Fitting a nanobody to an acylphosphatase

The starting design is a 125-residue nanobody, modelled with its CDR3 running along an exposed strand of an acylphosphatase from unclassified Candidatus Omnitrophota. Everything said here about binding comes from computation: structures and outcomes alike are predicted, not measured.

Target: MAKKCVQINYFGRVQGVGFRYRTESIAQNYSLKGWVMNLPDGSVEIIAGAEEEKLKMFMLELEAHLQSYIQDKTVLWHNSCPKLKKFHIRY

Starting design: QVQLVESGGGLVQAGGSLRLACIASGRTFSIGVMAWFRQAPGKEREFVAAILRIGGYTYYGESVKGRFTISRDNAKNTVYLQMNRLKPEDTAVYFCAATTDPEITVDEPEEWDFWGQGTQVTVSS

Predicted structure:
Amino acid sequence: MAKKCVQINYFGRVQGVGFRYRTESIAQNYSLKGWVMNLPDGSVEIIAGAEEEKLKMFMLELEAHLQSYIQDKTVLWHNSCPKLKKFHIRY
Amino acid sequence: QVQLVESGGGLVQAGGSLRLACIASGRTFSIGVMAWFRQAPGKEREFVAAILRIGGYTYYGESVKGRFTISRDNAKNTVYLQMNRLKPEDTAVYFCAATTDPEITVDEPEEWDFWGQGTQVTVSS
């Protein structure tokens, strides 16, 4: 199965509300590789690699828990995935 | 309703630098992502770099990572591509692209809504 990479940027009241910790917990349940981090502009960025279906399910579950904080998102898919490490919070 | 115009192309020796610009006009407020692609003779268009309008996060194709830098000036509706350490393999027509879609596959040219006419970059050995 071919792995894909996705870059997700979440905008809204997404920092200081446990967003990154929730992301890490869910991502580990899906065995994703990559990271989540706060960006200086107040957004949260996720870089994740896995099979496409797992990435879609991850986003659905994450957003179900956090939708009240999210105002907008941007999702950039890439057809190939460079090697990523075990999913972690990046500071 | 969105027009993209590239500039800055030209002839340069290997190892040199060029800076491309892409000016967007029209209903630009709905554009969320802008990108550069390139096309060498006889080849398909190749993704080069992308930048989010909000947040300014960037993404690069592997062949240009570390040599090219994409940036933006939202007040001027302009995206730039700084190309350093140019190689003959970088010779191509460079196209600016844009989309209003918040979710796309960046490497696929058919996913982009708007395109410029292109600017030629020629790198001599």

Numbering is sequential along each chain, with no antibody scheme, and target residues are always marked as such. In CDR3, P102, I104 and V106 pair their backbones with target V75 and W77, while D107 and E108 reach target N79. CDR2 lies over the neighboring strands, and V33 in CDR1 rests on target L76. Each round is compared with the incumbent, the best design so far.

What does I104->Y do in the middle of CDR3?

Result: Predicted affinity falls sharply. I104 hydrogen-bonds through its backbone to target V75 and W77 and leans on target L76. With tyrosine, the model finds no reliable pose. A long ring ending in a hydroxyl may be hard to accommodate so close to the paired strands.

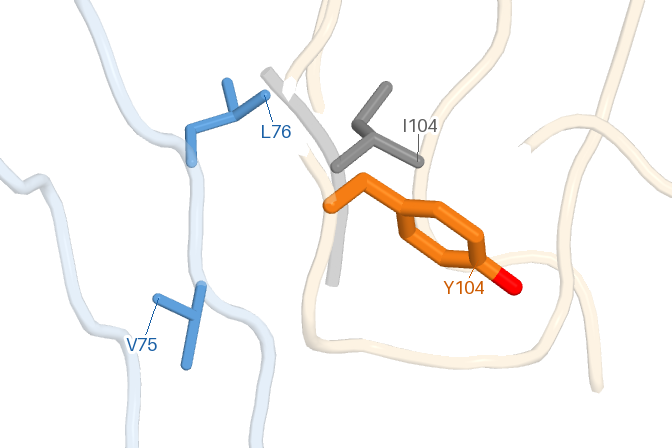
I104->Y near target V75 and L76, with the old side chain gray, the new one orange and target residues blue. Dashes in these pictures mark polar contacts in a single prediction; some don't hold up in repeat predictions, and the text doesn't count them.

How does V33->M fare in CDR1?

Result: The variant scores below the incumbent. V33 offers target L76 a short, branched hydrophobic side chain. Methionine is also hydrophobic, but the placement becomes uncertain, perhaps because its extra length does not fit.

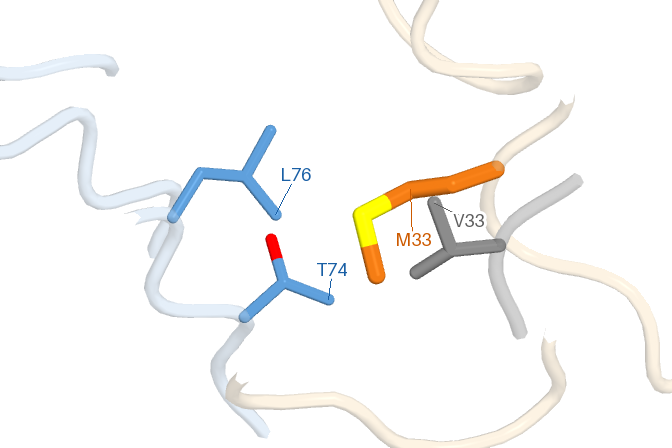
V33->M beside target T74 and L76.

What happens with G55->Q/V106->N?

Result: Binding is much less likely, by the model. G55 in CDR2 only grazes target D41, whereas V106 lies against target L76 and H78 and pairs with the target W77 backbone. No convincing complex emerges. Losing glycine's flexibility or valine's nonpolar surface could each be responsible.

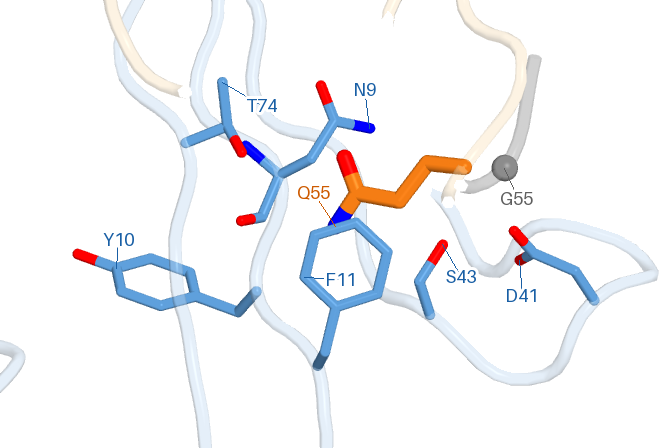
G55->Q, laid onto the earlier pose, near target N9, F11 and D41.

Where does Y57->G/D107->S leave the design?

Result: Predicted affinity is about level, and the incumbent stays. The Y57 ring in CDR2 covers target Q7 and I47, while glycine merely brushes target Q7 and E45. S107 gives up aspartate's packing on target H78 but still hydrogen-bonds to target N79. The changes may each be mild, or may offset one another.

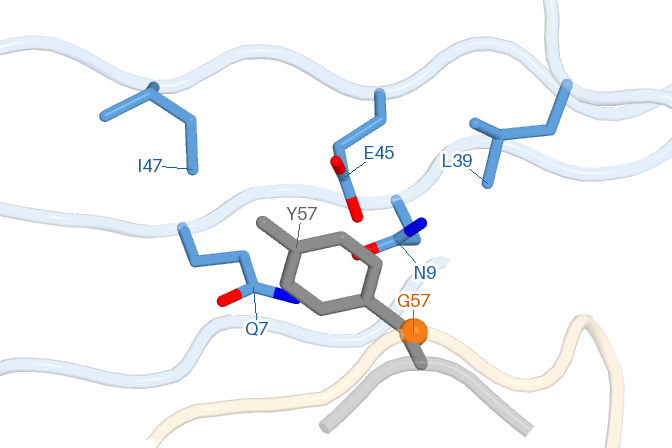
Y57->G over target Q7, E45 and I47.

How does the model respond to E103->F/V106->L?

Result: The pair is predicted to be very harmful. E103 lies across target V75 and W77 and hydrogen-bonds to the latter, a bond that phenylalanine's side chain cannot make. Leucine alters the shape presented to target L76 and H78. The pose is unresolved, and the blame cannot be divided.

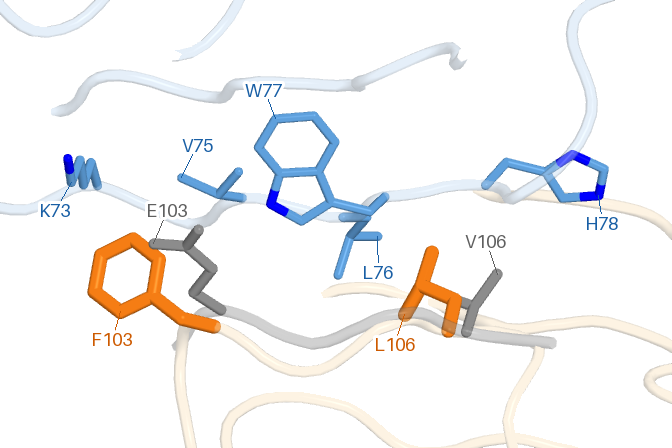
E103->F/V106->L, laid onto the earlier pose, along target V75, L76, W77 and H78.

What comes of Y57->N/E103->N?

Result: Predicted affinity is lower. Asparagine replaces both the ring over target Q7 and I47 and the glutamate that reaches target W77. It is polar but shorter than either, so lost reach is a plausible cause, though there is no trustworthy pose to check.

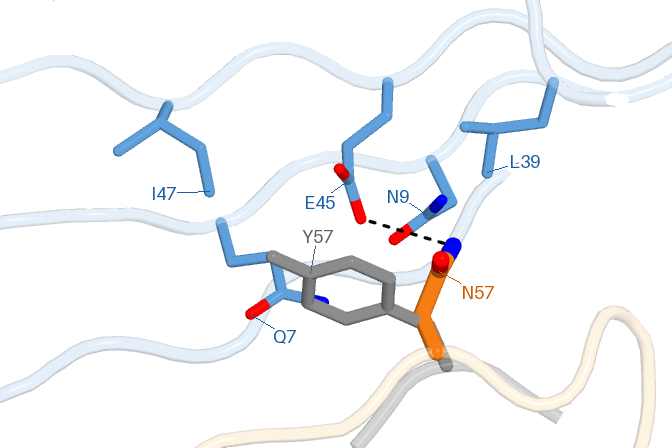
Y57->N near target Q7, E45 and I47.

What is the effect of V33->L/V106->F?

Result: This variant scores far below the incumbent and has no settled pose. Both valines touch target L76, and both replacements are larger. Crowding around that leucine would fit the methionine result at 33, although neither change is tested alone.

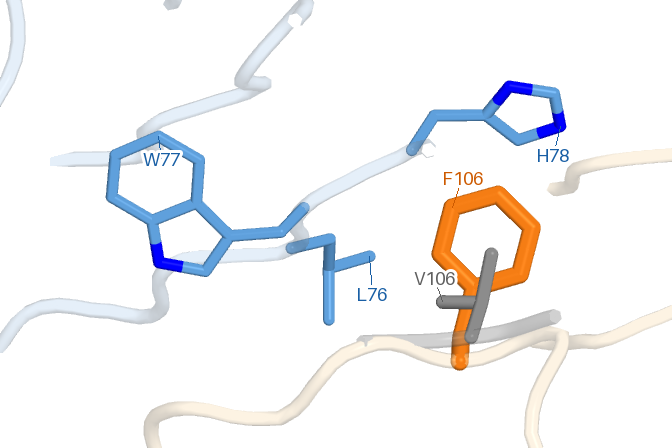
V106->F beside target L76, W77 and H78.

And E103->P by itself?

Result: Predicted affinity drops steeply, and the model cannot place the nanobody with confidence. Proline removes the side-chain hydrogen bond to target W77. It also constrains the backbone between P102 and I104, which both pair with target V75, so the damage may involve loop shape as well as chemistry.

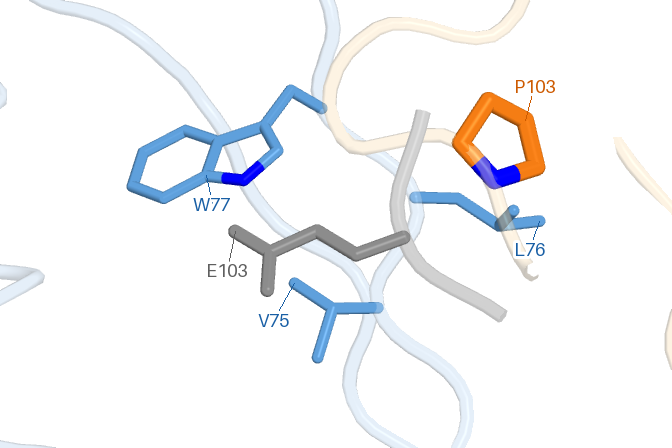
E103->P, laid onto the earlier pose, next to target V75, L76 and W77.

What about E103->F/T105->V?

Result: The design is far less likely to bind, by the model. E103 and T105 both rest on target W77, and the changes strip their polar groups, leaving no dependable pose. Every variant lacking E103 has lost ground, which suggests that the glutamate matters, though only the proline isolates that position.

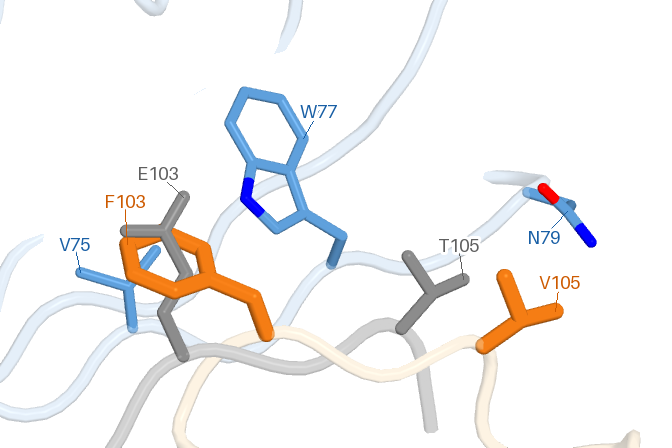
E103->F/T105->V around target V75, W77 and N79.

How does G56->T/D107->E compare?

Result: Predicted affinity rises, and this becomes the incumbent. G56 in CDR2 has no consistent contact, while threonine lightly touches target M37, L39 and E45. The longer E107 keeps aspartate's packing on target H78 and its hydrogen bond to the target N79 backbone, and now packs against that asparagine too. Either addition could account for the gain.

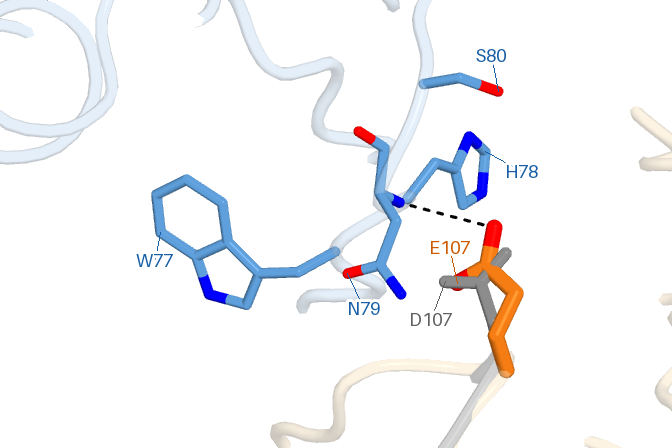
D107->E beside target H78, N79 and S80.

What does L52->H bring to CDR2?

Result: The change is predicted to be helpful and is carried forward. In the incumbent, L52 sits against target Q7 and L76. Histidine keeps the contact with target L76, lies against target N9 and adds a hydrogen bond to target T74. A ring that can both pack and hydrogen-bond seems to suit this partly polar patch.

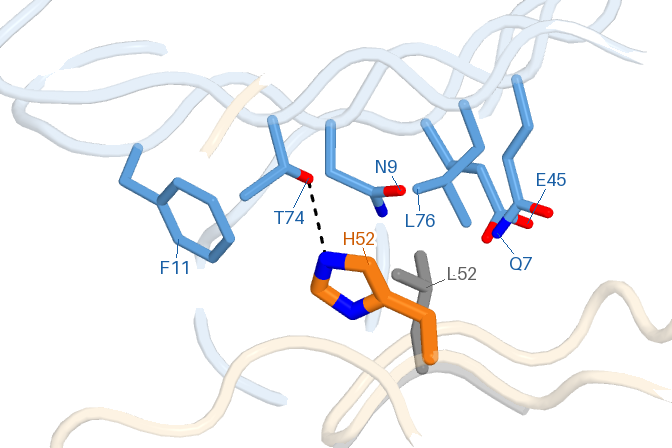
L52->H among target Q7, N9, T74 and L76.

What follows from P102->W/I104->F?

Result: The variant scores below the incumbent. The backbone hydrogen bonds to target V75 and W77 survive, F104 touches target L76 as isoleucine does, and W102 adds packing on target K73, T74 and V75. These contacts do not explain the decline. Losing proline's rigidity is one possibility.

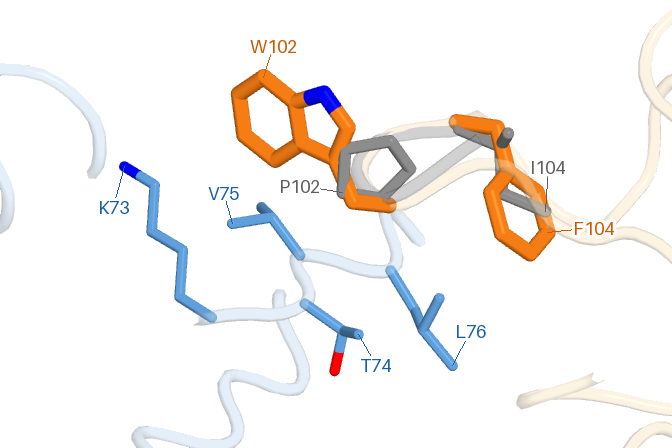
P102->W/I104->F along target K73, T74, V75 and L76.

How does the design take V106->T?

Result: Predicted affinity is much lower. Threonine has nearly valine's shape, but puts a hydroxyl in place of a methyl beside target L76 and H78. No firm pose results. In this incumbent, the hydroxyl may fail to find a partner that repays the cost of burying it.

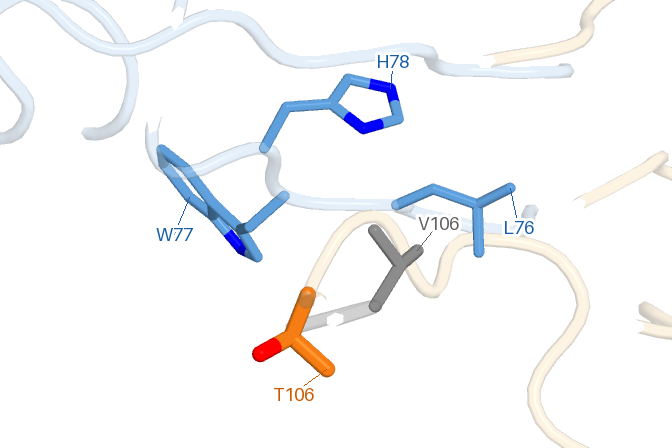
V106->T, laid onto the earlier pose, by target L76, W77 and H78.

What does E107->L do one position along?

Result: The model rates binding far less likely and offers no secure placement. Leucine might still pack on target H78, but its side chain cannot hydrogen-bond. Aspartate, serine and glutamate here all bond to target N79, so a polar group appears to be the useful feature.

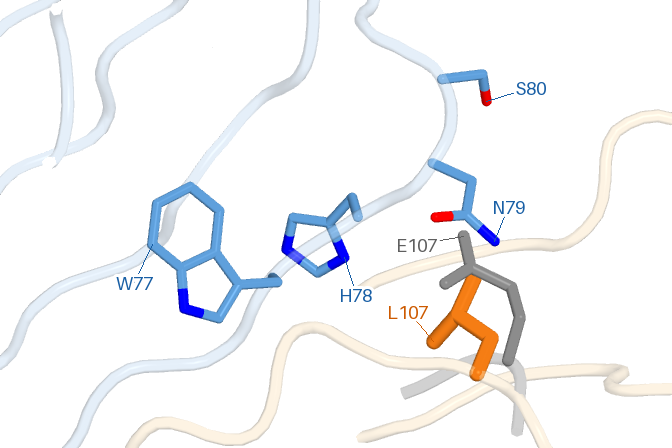
E107->L, laid onto the earlier pose, near target H78, N79 and S80.

What happens in CDR1 with G32->V?

Result: Predicted affinity rises substantially, making this the incumbent. Glycine has no lasting contact with the target, whereas valine packs on target T74. Elsewhere, I54 loses its packing on target D41. Valine probably fills unused space, and it may also steady the loop.

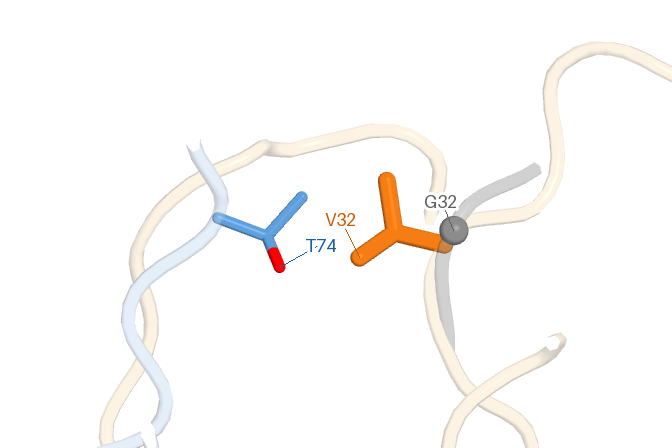
G32->V next to target T74.

How does Y57->G fare alone, on this incumbent?

Result: It is predicted to be strongly harmful. By now Y57 spreads across target Q7, W35, I47, H78 and P82, with a backbone hydrogen bond to target Q7. Glycine only skims target Q7 and E45. H52 and Y59 pick up contacts with target Q7, but Y59 loses its hydrogen bonds to target S80. The ring's broader footprint may explain the contrast with its earlier removal alongside D107->S.

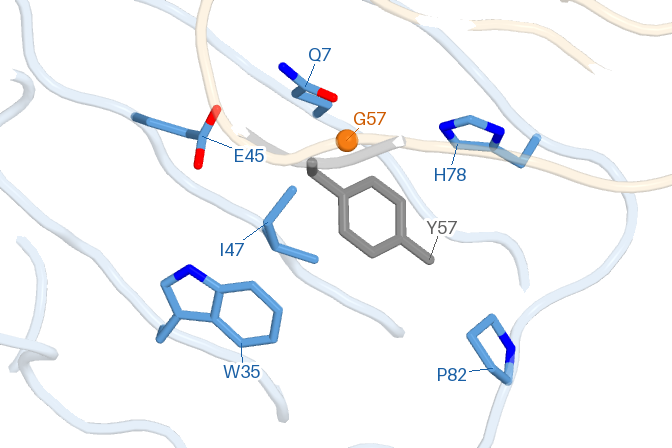
Y57->G over target Q7, W35, I47, H78 and P82.

What difference does T56->S make?

Result: The change is predicted to be harmless, with no real gain, so threonine stays. In the current incumbent, T56 hydrogen-bonds to target E45 through both backbone and side chain. Serine does the same, suggesting that the hydroxyl matters more than the methyl.

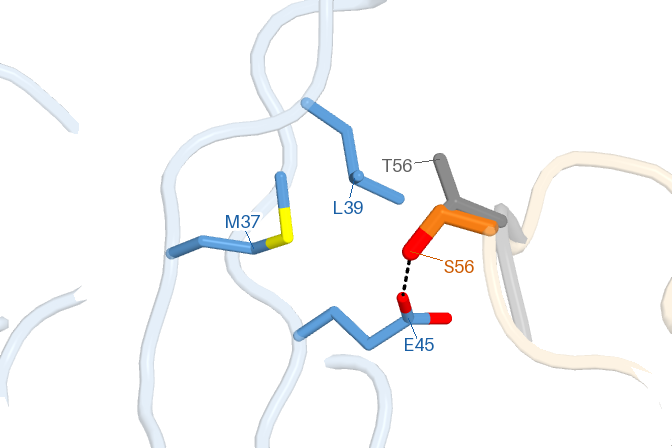
T56->S near target M37, L39 and E45.

What do I54->R/V106->T do together?

Result: The pair scores above the incumbent and replaces it. R54 in CDR2 keeps isoleucine's packing on target F11 and adds a salt bridge to target D41. T106 gives up valine's contact with target L76, but retains the backbone pairing and the packing on target H78, and adds hydrogen bonds to that histidine and the target W77 backbone.

Y57 gains a backbone hydrogen bond to target E45 and Y59 bonds to the target N79 backbone, while H52 slips off target L76 and Y57 off target H78. V106->T alone did badly, so R54 or the intervening V32 may support a pose that satisfies the hydroxyl. Neither change can claim the gain by itself.

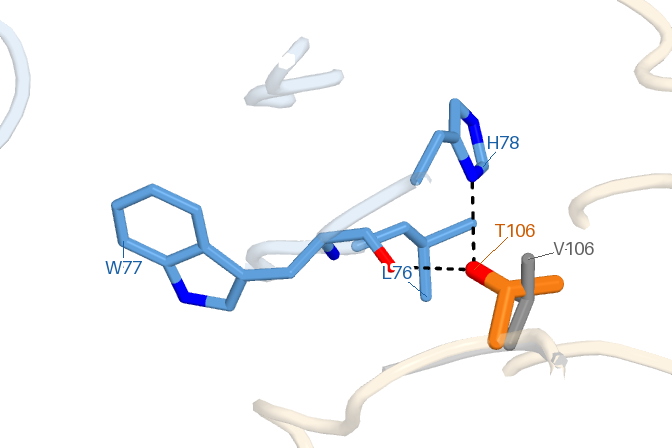
V106->T beside target L76, W77 and H78.

What is the outcome of Y57->L?

Result: Predicted affinity falls a long way. Leucine still reaches target Q7 and I47, but loses tyrosine's contacts with target W35 and P82 and the backbone hydrogen bonds to target Q7 and E45. Hydrophobicity alone apparently cannot replace the ring's breadth in this pose.

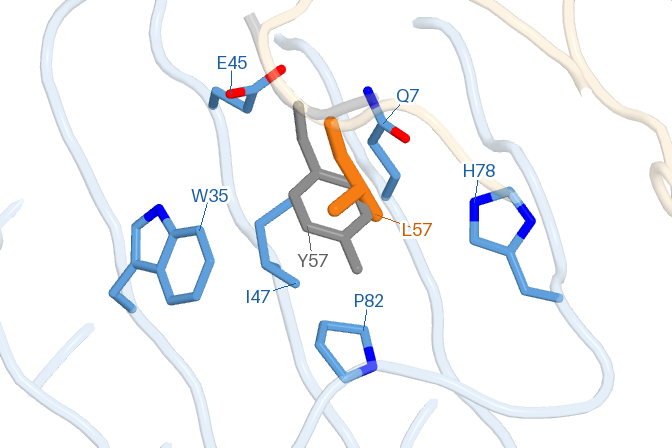
Y57->L among target Q7, W35, E45, I47 and P82.

The best design overall carries G32->V/L52->H/I54->R/G56->T/V106->T/D107->E. It has a confidently modelled interface and scores far above the start.

Final design: QVQLVESGGGLVQAGGSLRLACIASGRTFSIVVMAWFRQAPGKEREFVAAIHRRGTYTYYGESVKGRFTISRDNAKNTVYLQMNRLKPEDTAVYFCAATTDPEITTEEPEEWDFWGQGTQVTVSS

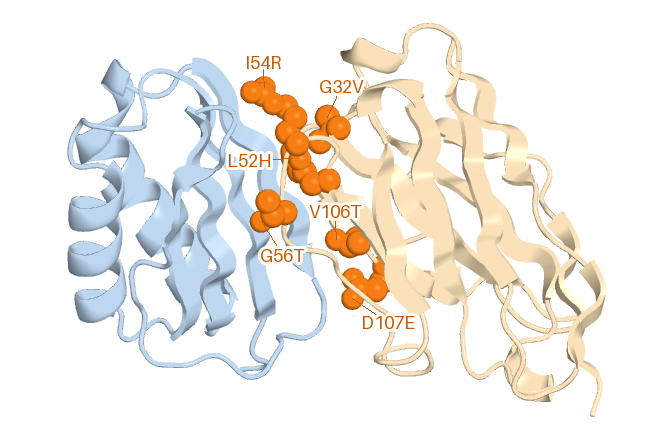
The final complex, with the target pale blue, the binder pale orange and side chains that differ from the start as orange spheres.

For this target, the predictions favor a CDR3 that pairs its backbone with target V75 and W77. Along it, they favor keeping P102 and I104, glutamate at 103 against target W77, and a polar side chain at 107 that reaches target N79. Position 106 suits a small branched residue: valine, or threonine in the setting that includes V32 and R54. In CDR1, compact hydrophobic side chains at 32 and 33 cover target T74 and L76.

In CDR2, the predictions favor histidine at 52 for target N9 and T74, a small hydroxyl-bearing residue at 56 for target E45, and tyrosine at 57 across target Q7, W35, I47 and P82. Arginine at 54 complements target F11 and D41, though it is tested only in a pair. The changes to avoid, by the model, are extra bulk around target L76, proline at 103, a nonpolar residue at 107, and shrinking Y57 once its ring is broadly engaged.